# Fitting a minibinder to a Polyporales PPPDE domain-containing protein

The binder covers a surface of this Polyporales PPPDE domain-containing protein formed by a long loop rich in nonpolar residues, together with nearby strands and part of a helix. The binder has 65 residues and two helices. All structures and outcomes here are computed, not measured: each shift in binding reflects how a structure prediction model rates that variant's interface.

Target sequence: MSTATPMPEQGRAGLSLPSPINMDWTFPDRDVPLPVYLLVQAPSSPTSSSLAGVGPAQTWRDLHWSLSWQPAEGAWRHVQVDMYDVKTDPAPQPRYVFWGARTTTADAAAEGSAARLELGTLARDERRRVEQMAWEVPVMYPNGEWNCQNWVRGLFERMVEAGLVKQERVDEVVKVAETVHGDLPVP

Starting binder: QNSYSSERLLRNHIKMLEKVIPKLERRLAKLPAGSEEAKEVEEKLEEYRTYKRALEEYLEEEANR

A model of the two together, with the target as the first chain:
Amino acid sequence: MSTATPMPEQGRAGLSLPSPINMDWTFPDRDVPLPVYLLVQAPSSPTSSSLAGVGPAQTWRDLHWSLSWQPAEGAWRHVQVDMYDVKTDPAPQPRYVFWGARTTTADAAAEGSAARLELGTLARDERRRVEQMAWEVPVMYPNGEWNCQNWVRGLFERMVEAGLVKQERVDEVVKVAETVHGDLPVP
Amino acid sequence: QNSYSSERLLRNHIKMLEKVIPKLERRLAKLPAGSEEAKEVEEKLEEYRTYKRALEEYLEEEANR
């Protein structure tokens, strides 16, 4: 498929699932400048590529990306899409959903983090602008190519256009993220 | 209706709640009874407990389909 198609309501339309937890009251985002990261994490759900070979390295395309910062010790605030496996024939397909920025405990991603790549330091108002921009980044129907990383790249484009981060820094961080899996031991 | 496999995601949310609820319970135990802060913590605890129950019920219903 040469062109991705946007999903209504960034993937939320027609879902019967409860919305995910947001612990922003318990761990409020503090009004101080904070470092903001690209987090590169192992996928939280099985994929064909992660199950395809007993002991092979995952490709960097299989890793989960989020834009994240720590409002408090032991907590993370994430700007990301969540992935659900939809049971379809002949095989399950991913579905991506944006629920807004959400705060969770660090243990949610604890053992699975592969890299934490700093983009810069943003004031709280600037982080709020990023959260607002995220509502404008389309979430696509699955097509075998588009995934959460493409969504995060779309958010980075808006951040650069808004002057919140420089293109050069985004390019540096993305280049490192694309090598994270390639540097892992291959069994 | 489409069937969604969300079990791992929702179980992770339940684990997050299992960690944060005791922290709030301990915070509440240190507060003067009836204080405004105690009331806010009590309200959040009820919200988190209710949400956890809703996730557990959803997972139970999916298991029985």

Each variant is made from the current lead and compared with it, beginning with the starting binder.

## L24Y

Q: What happens when L24, in the binder's first helix, becomes tyrosine?

A: The variant ranks far worse. The leucine only grazes target W25 and T26. A bulkier ring may not fit there, but the model cannot place this binder reliably, so the cause is uncertain.

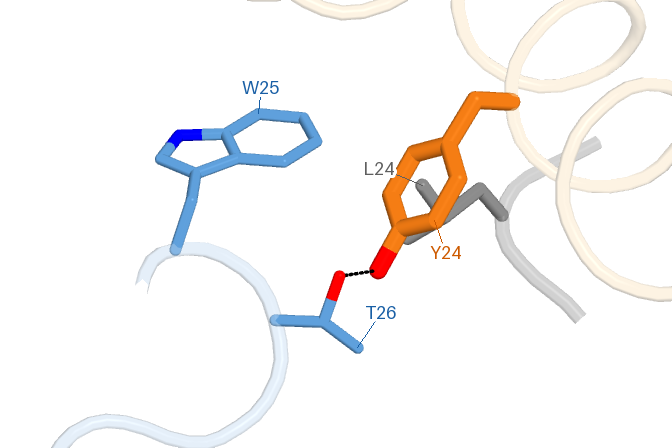
L24Y beside target W25 and T26, with the old side chain gray, the new one orange and target residues blue. Only one of the repeated predictions is pictured each time, with dashes for its possible hydrogen bonds; the discussion ignores those that don't recur across predictions.

## K19Q

Q: How does glutamine compare with K19 in the first helix?

A: It ranks about the same and is not kept. A salt bridge and packing with target D107 give way to a hydrogen bond with target T105, which may offset the loss.

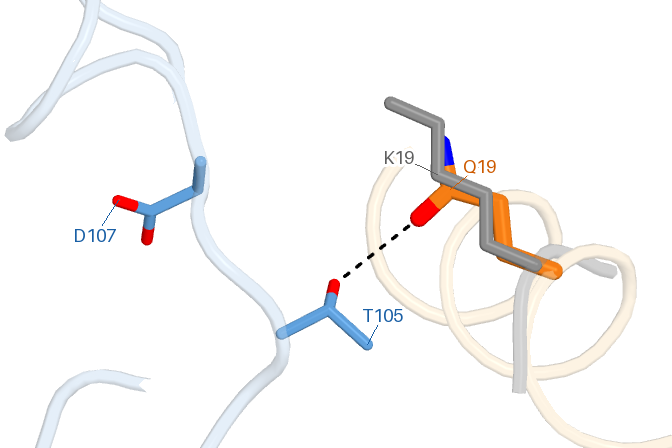
K19Q with target T105 and D107.

## L9N, V41M and K44E

Q: What comes of L9N in the first helix with V41M and K44E in the second?

A: Computed binding goes down sharply, leaving no trustworthy pose. In the current lead, L9 rests on target Y84, while K44 lies against target W25 and V41 brushes it. Shorter, polar replacements at 9 and 44 may cover those rings poorly, but no single change can be blamed.

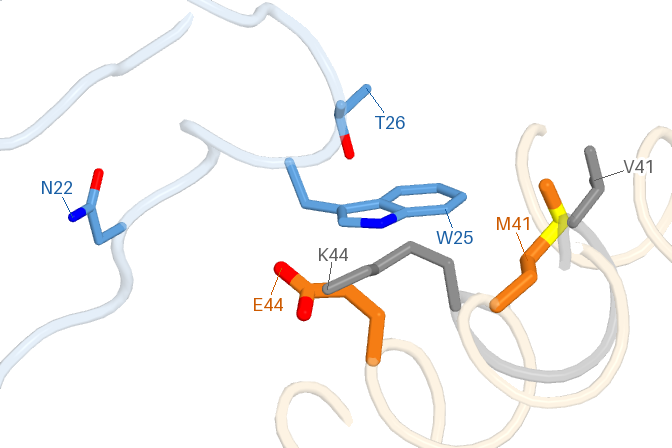
K44E and V41M near target N22, W25 and T26.

## L55V

Q: How does the second helix take a valine in place of L55?

A: The variant ranks better and becomes the current lead. Both side chains touch target P18, and binder H13 gains a hydrogen bond to the backbone of target I21. The local contact does not explain the gain, though a subtle adjustment along the loop might.

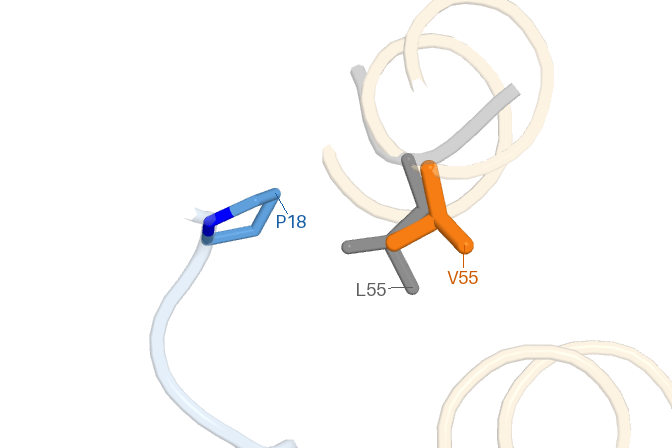
L55V against target P18.

## L17I, Y51K and Y58F

Q: What if the first helix takes L17I and the second takes Y51K and Y58F?

A: The ranking hardly moves, so the current lead stays. Binder I17 keeps target I21 but loses target M23. Binder K51 hydrogen-bonds to target S19 and touches I21, without the tyrosine's P20 contact or bond to the I21 backbone. Binder F58 still covers target L17 and P18. The pose shifts, and a new hydrogen bond from binder S6 to the target's D85 backbone may compensate for the losses.

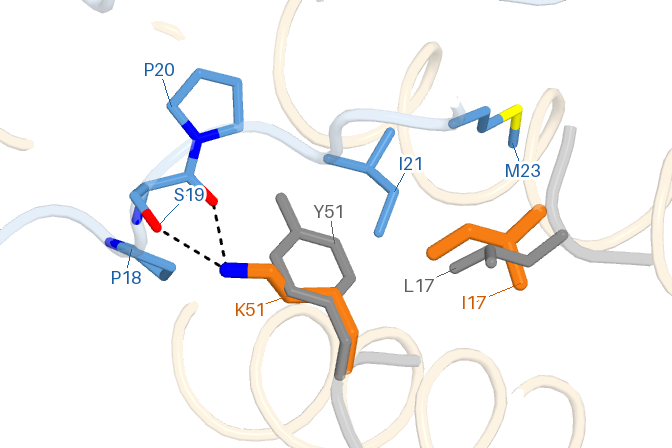
Y51K and L17I with target P18, S19, P20, I21 and M23.

## S5H

Q: What does histidine do in place of S5, at the start of the first helix?

A: Computed binding is essentially level, and serine stays. The ring turns a glancing contact with target D85 into fuller packing, which apparently adds little.

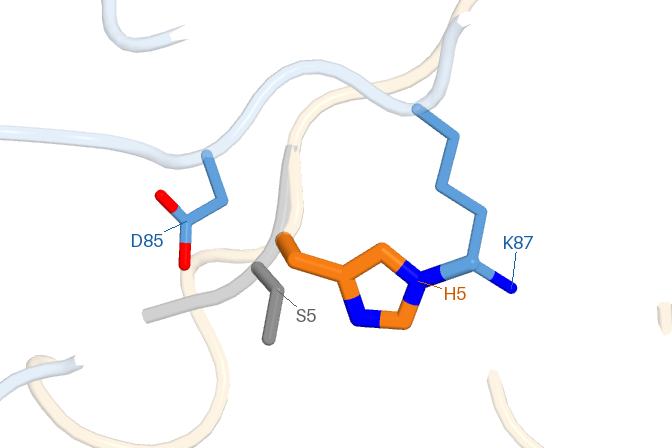
S5H near target D85 and K87.

## L9I

Q: How does isoleucine fare in place of L9 in the first helix?

A: It ranks alongside the current lead and is not adopted here. The leucine now only skims target D82 and Y84, whereas isoleucine settles against Y84. That nonpolar contact alone seems too modest to matter.

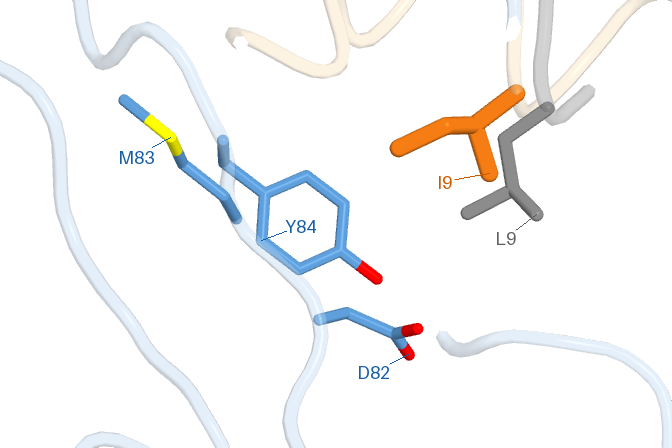
L9I beside target D82, M83 and Y84.

## R8E and Y58H

Q: What follows from R8E in the first helix and Y58H in the second?

A: The pair is disfavored by the calculation. Binder R8 lightly touches target S44 and S45, and binder Y58 covers target L17 and P18; neither replacement holds a lasting contact. As the pose shifts, binder S3 meets target M83 and binder Y51 stops packing against target S19. Uncovering the nonpolar patch is a plausible cost, though the charge reversal may contribute.

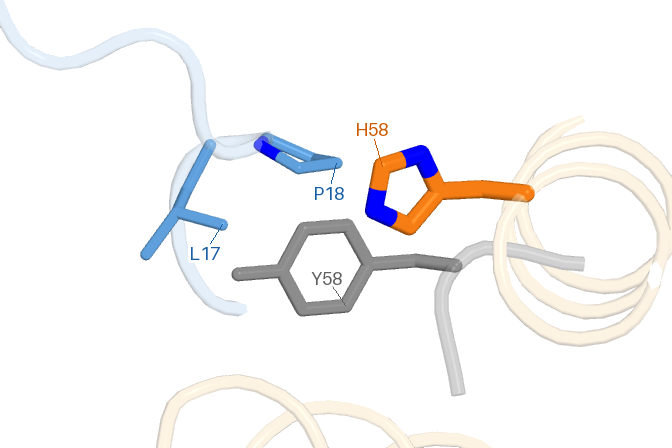
Y58H with target L17 and P18.

## Y58R

Q: What about arginine for Y58 in the second helix?

A: The variant ranks about equally, and tyrosine stays. Arginine reaches target L17, probably through its long carbon stem, but not P18. In a shifted pose, binder N2, S3 and L24 pick up target H64, M83 and W25 respectively, while binder S6 and V55 lose target Y84 and P18. These exchanges may cancel out.

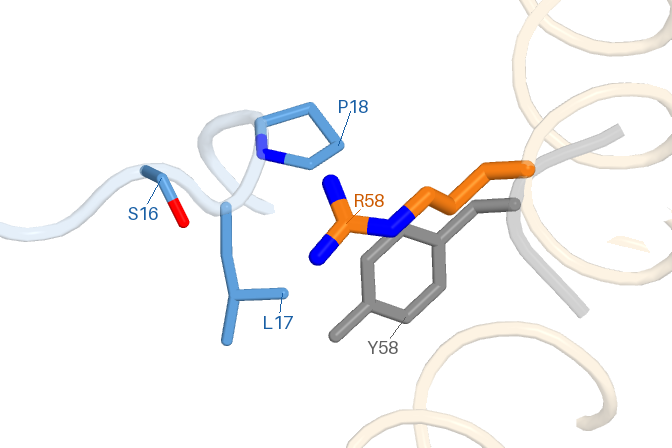
Y58R near target S16, L17 and P18.

## K44W and Y51M

Q: How do K44W and Y51M, both in the second helix, fare together?

A: They rank far lower, with no dependable placement of the binder. Methionine cannot reproduce the hydrogen bonds from Y51 to the backbone of target S19 and I21, and tryptophan might crowd target W25, where K44 lies. Either change, or both, could be responsible.

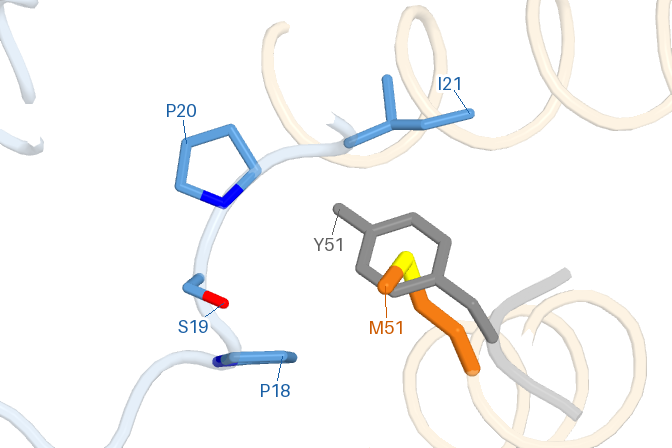
Y51M beside target P18, S19, P20 and I21.

## N2V, L24I and Y48R

Q: What is the effect of N2V in the opening loop, L24I in the first helix and Y48R in the second?

A: The combination is computed to be strongly unfavorable. Binder V2 loses the asparagine's contact with target V86, while binder I24 packs more fully against target W25. Binder R48 keeps target I21 but trades a hydrogen bond to T26 for one to the N22 backbone.

The pose shifts, bringing binder R27 onto target W25 and binder Y51 and A54 onto target P18. Meanwhile binder H13 lets go of target I21, and binder S6 of target Y84. The losses seem to outweigh the gains, though their source is not isolated.

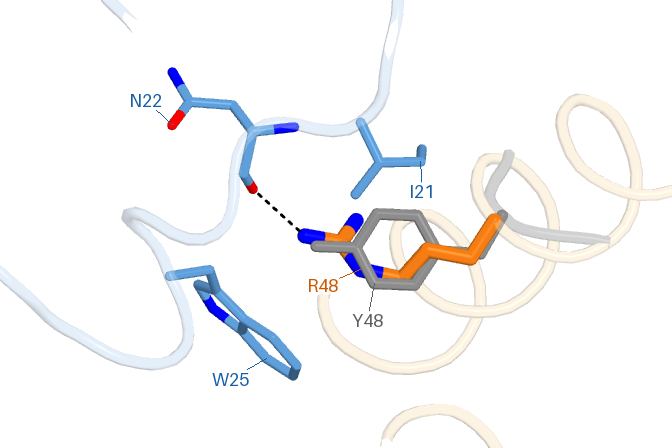
Y48R with target I21, N22 and W25, the old binder overlaid on the new pose.

## S6T, L9I and K23M

Q: What happens with S6T, L9I and K23M along the first helix?

A: Computed binding goes up, and all three join the current lead. Binder T6 keeps target Y84, adds target L17 and forms hydrogen bonds with D85; threonine offers both a hydroxyl and a methyl group to this mixed surface. Binder I9 firms up the contact with target Y84. Binder M23 reaches target F27, a suitably nonpolar partner, where lysine had no stable contact. Binder H13 loses its hydrogen bond to target I21.

Since L9I alone is neutral, the gain probably involves S6T, K23M or their interplay with it.

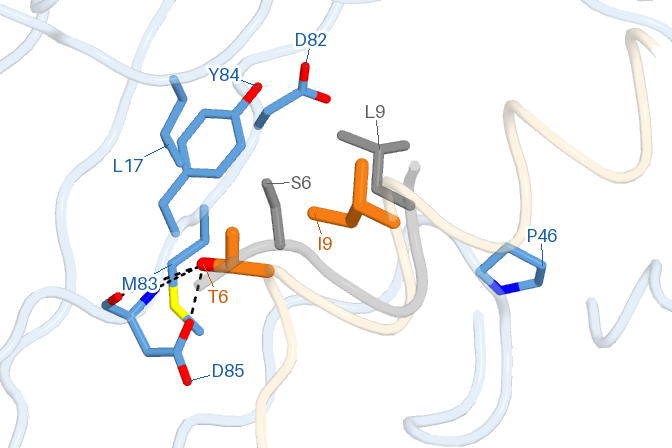
S6T and L9I among target L17, P46, D82, M83, Y84 and D85.

## S5D, L17F and R65Q

Q: Where does a variant land with S5D and L17F in the first helix and R65Q at the tail?

A: It ranks lower. Binder D5 loses the serine's hydrogen bond to the target's M83 backbone and sits at the edge of target D85, where like charges may repel. Binder F17 touches target I21 and M23, as leucine does, and neither residue at 65 engages the target steadily. In the shifted pose, binder M16 gains packing with target I21 as binder Y48 loses it, and binder T6 leaves target Y84. The larger ring may drive that movement, but the changes cannot be separated.

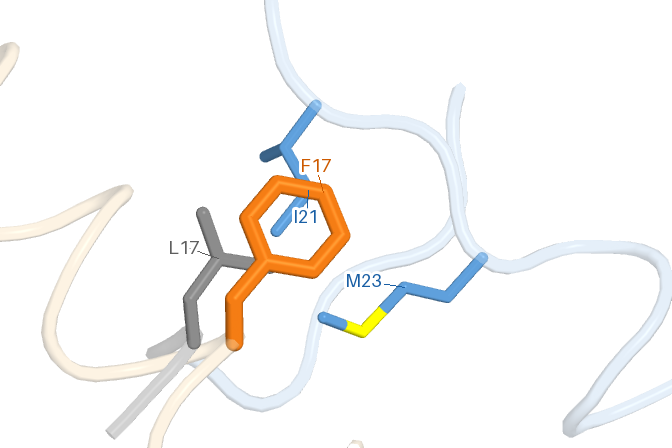
L17F against target I21 and M23.

## S3A and V20I

Q: How do S3A in the opening loop and V20I in the first helix perform?

A: The variant ranks worse. Position 3 has no persistent target contact either way. Binder I20 retains the valine's contacts with target M23 and F27 and adds T105, so the contacts do not explain the decline.

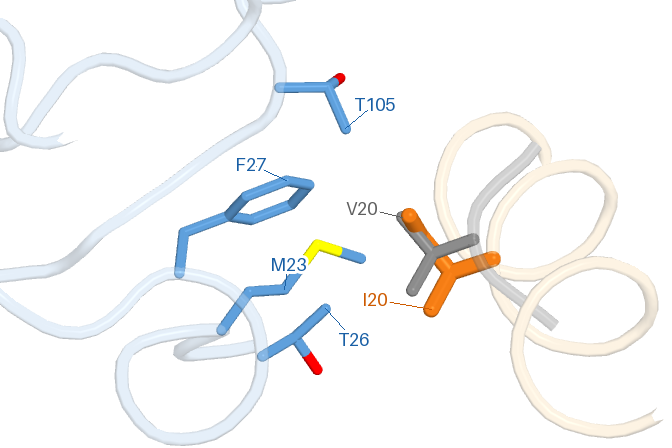
V20I with target M23, T26, F27 and T105.

## Y4T and V55Y

Q: What results from Y4T in the opening loop and V55Y in the second helix?

A: The pair is favored by the calculation and carried forward. Binder T4 rests against target D85, which Y4 only brushes. Where valine touches just target P18, binder Y55 spans P18, P20 and I21 and hydrogen-bonds to the S19 and I21 backbone. Binder Y51 gives up target S19 and P20, so Y55 appears to inherit part of its role. A ring with a hydroxyl plausibly suits this proline-rich stretch, though Y4T may share the credit.

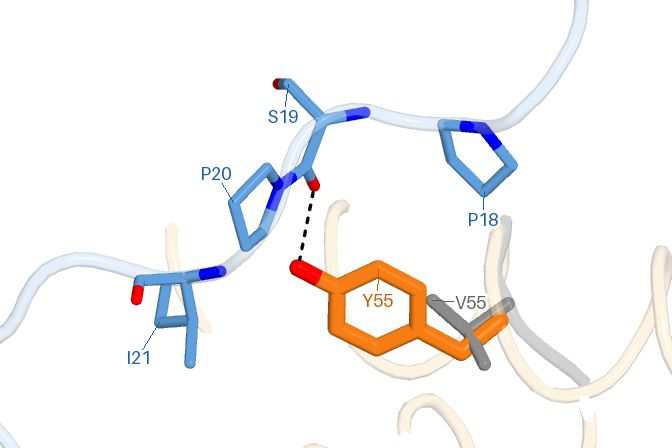
V55Y beside target P18, S19, P20 and I21.

## The resulting design

The best design carries Y4T, S6T, L9I, K23M and L55Y, the last reached by way of valine. It ranks far better than the start, and its predicted interface is confident.

Final binder: QNSTSTERILRNHIKMLEKVIPMLERRLAKLPAGSEEAKEVEEKLEEYRTYKRAYEEYLEEEANR

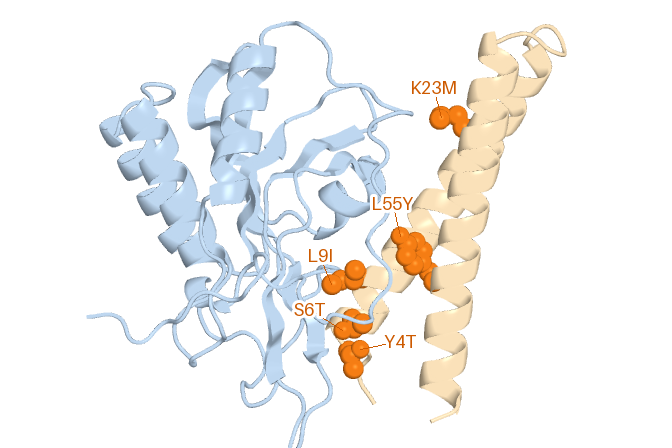
The final complex, with the target pale blue, the binder pale orange and side chains that differ from the start as orange spheres.

## What this target wants from a binder

The predictions favor covering the target loop from L17 to F27 with nonpolar side chains and well-placed hydrogen bonds. In the binder's second helix, Y48, Y51 and Y55 gather around target I21, with Y48 bonding to target T26 and Y55 to the loop's backbone. Binder K44 lies on target W25, and binder Y58 covers target L17 and P18, though arginine is tolerated at 58.

In the first helix, the favored design places small hydroxyl-bearing residues at 5 and 6 beside the target's M83 to D85 strand, isoleucine at 9 on target Y84, and histidine at 13 on target P20 and I21. Binder M16, L17, V20 and M23 form a nonpolar face over target I21, M23 and F27. The salt bridge from binder K19 appears replaceable.

The predictions argue most directly against tyrosine at binder position 24. Evidence from combined changes also suggests caution with larger residues at 17 and 20, acidic ones at 5, 8 and 44, and with L9N, K44W, Y48R, Y51M and Y58H.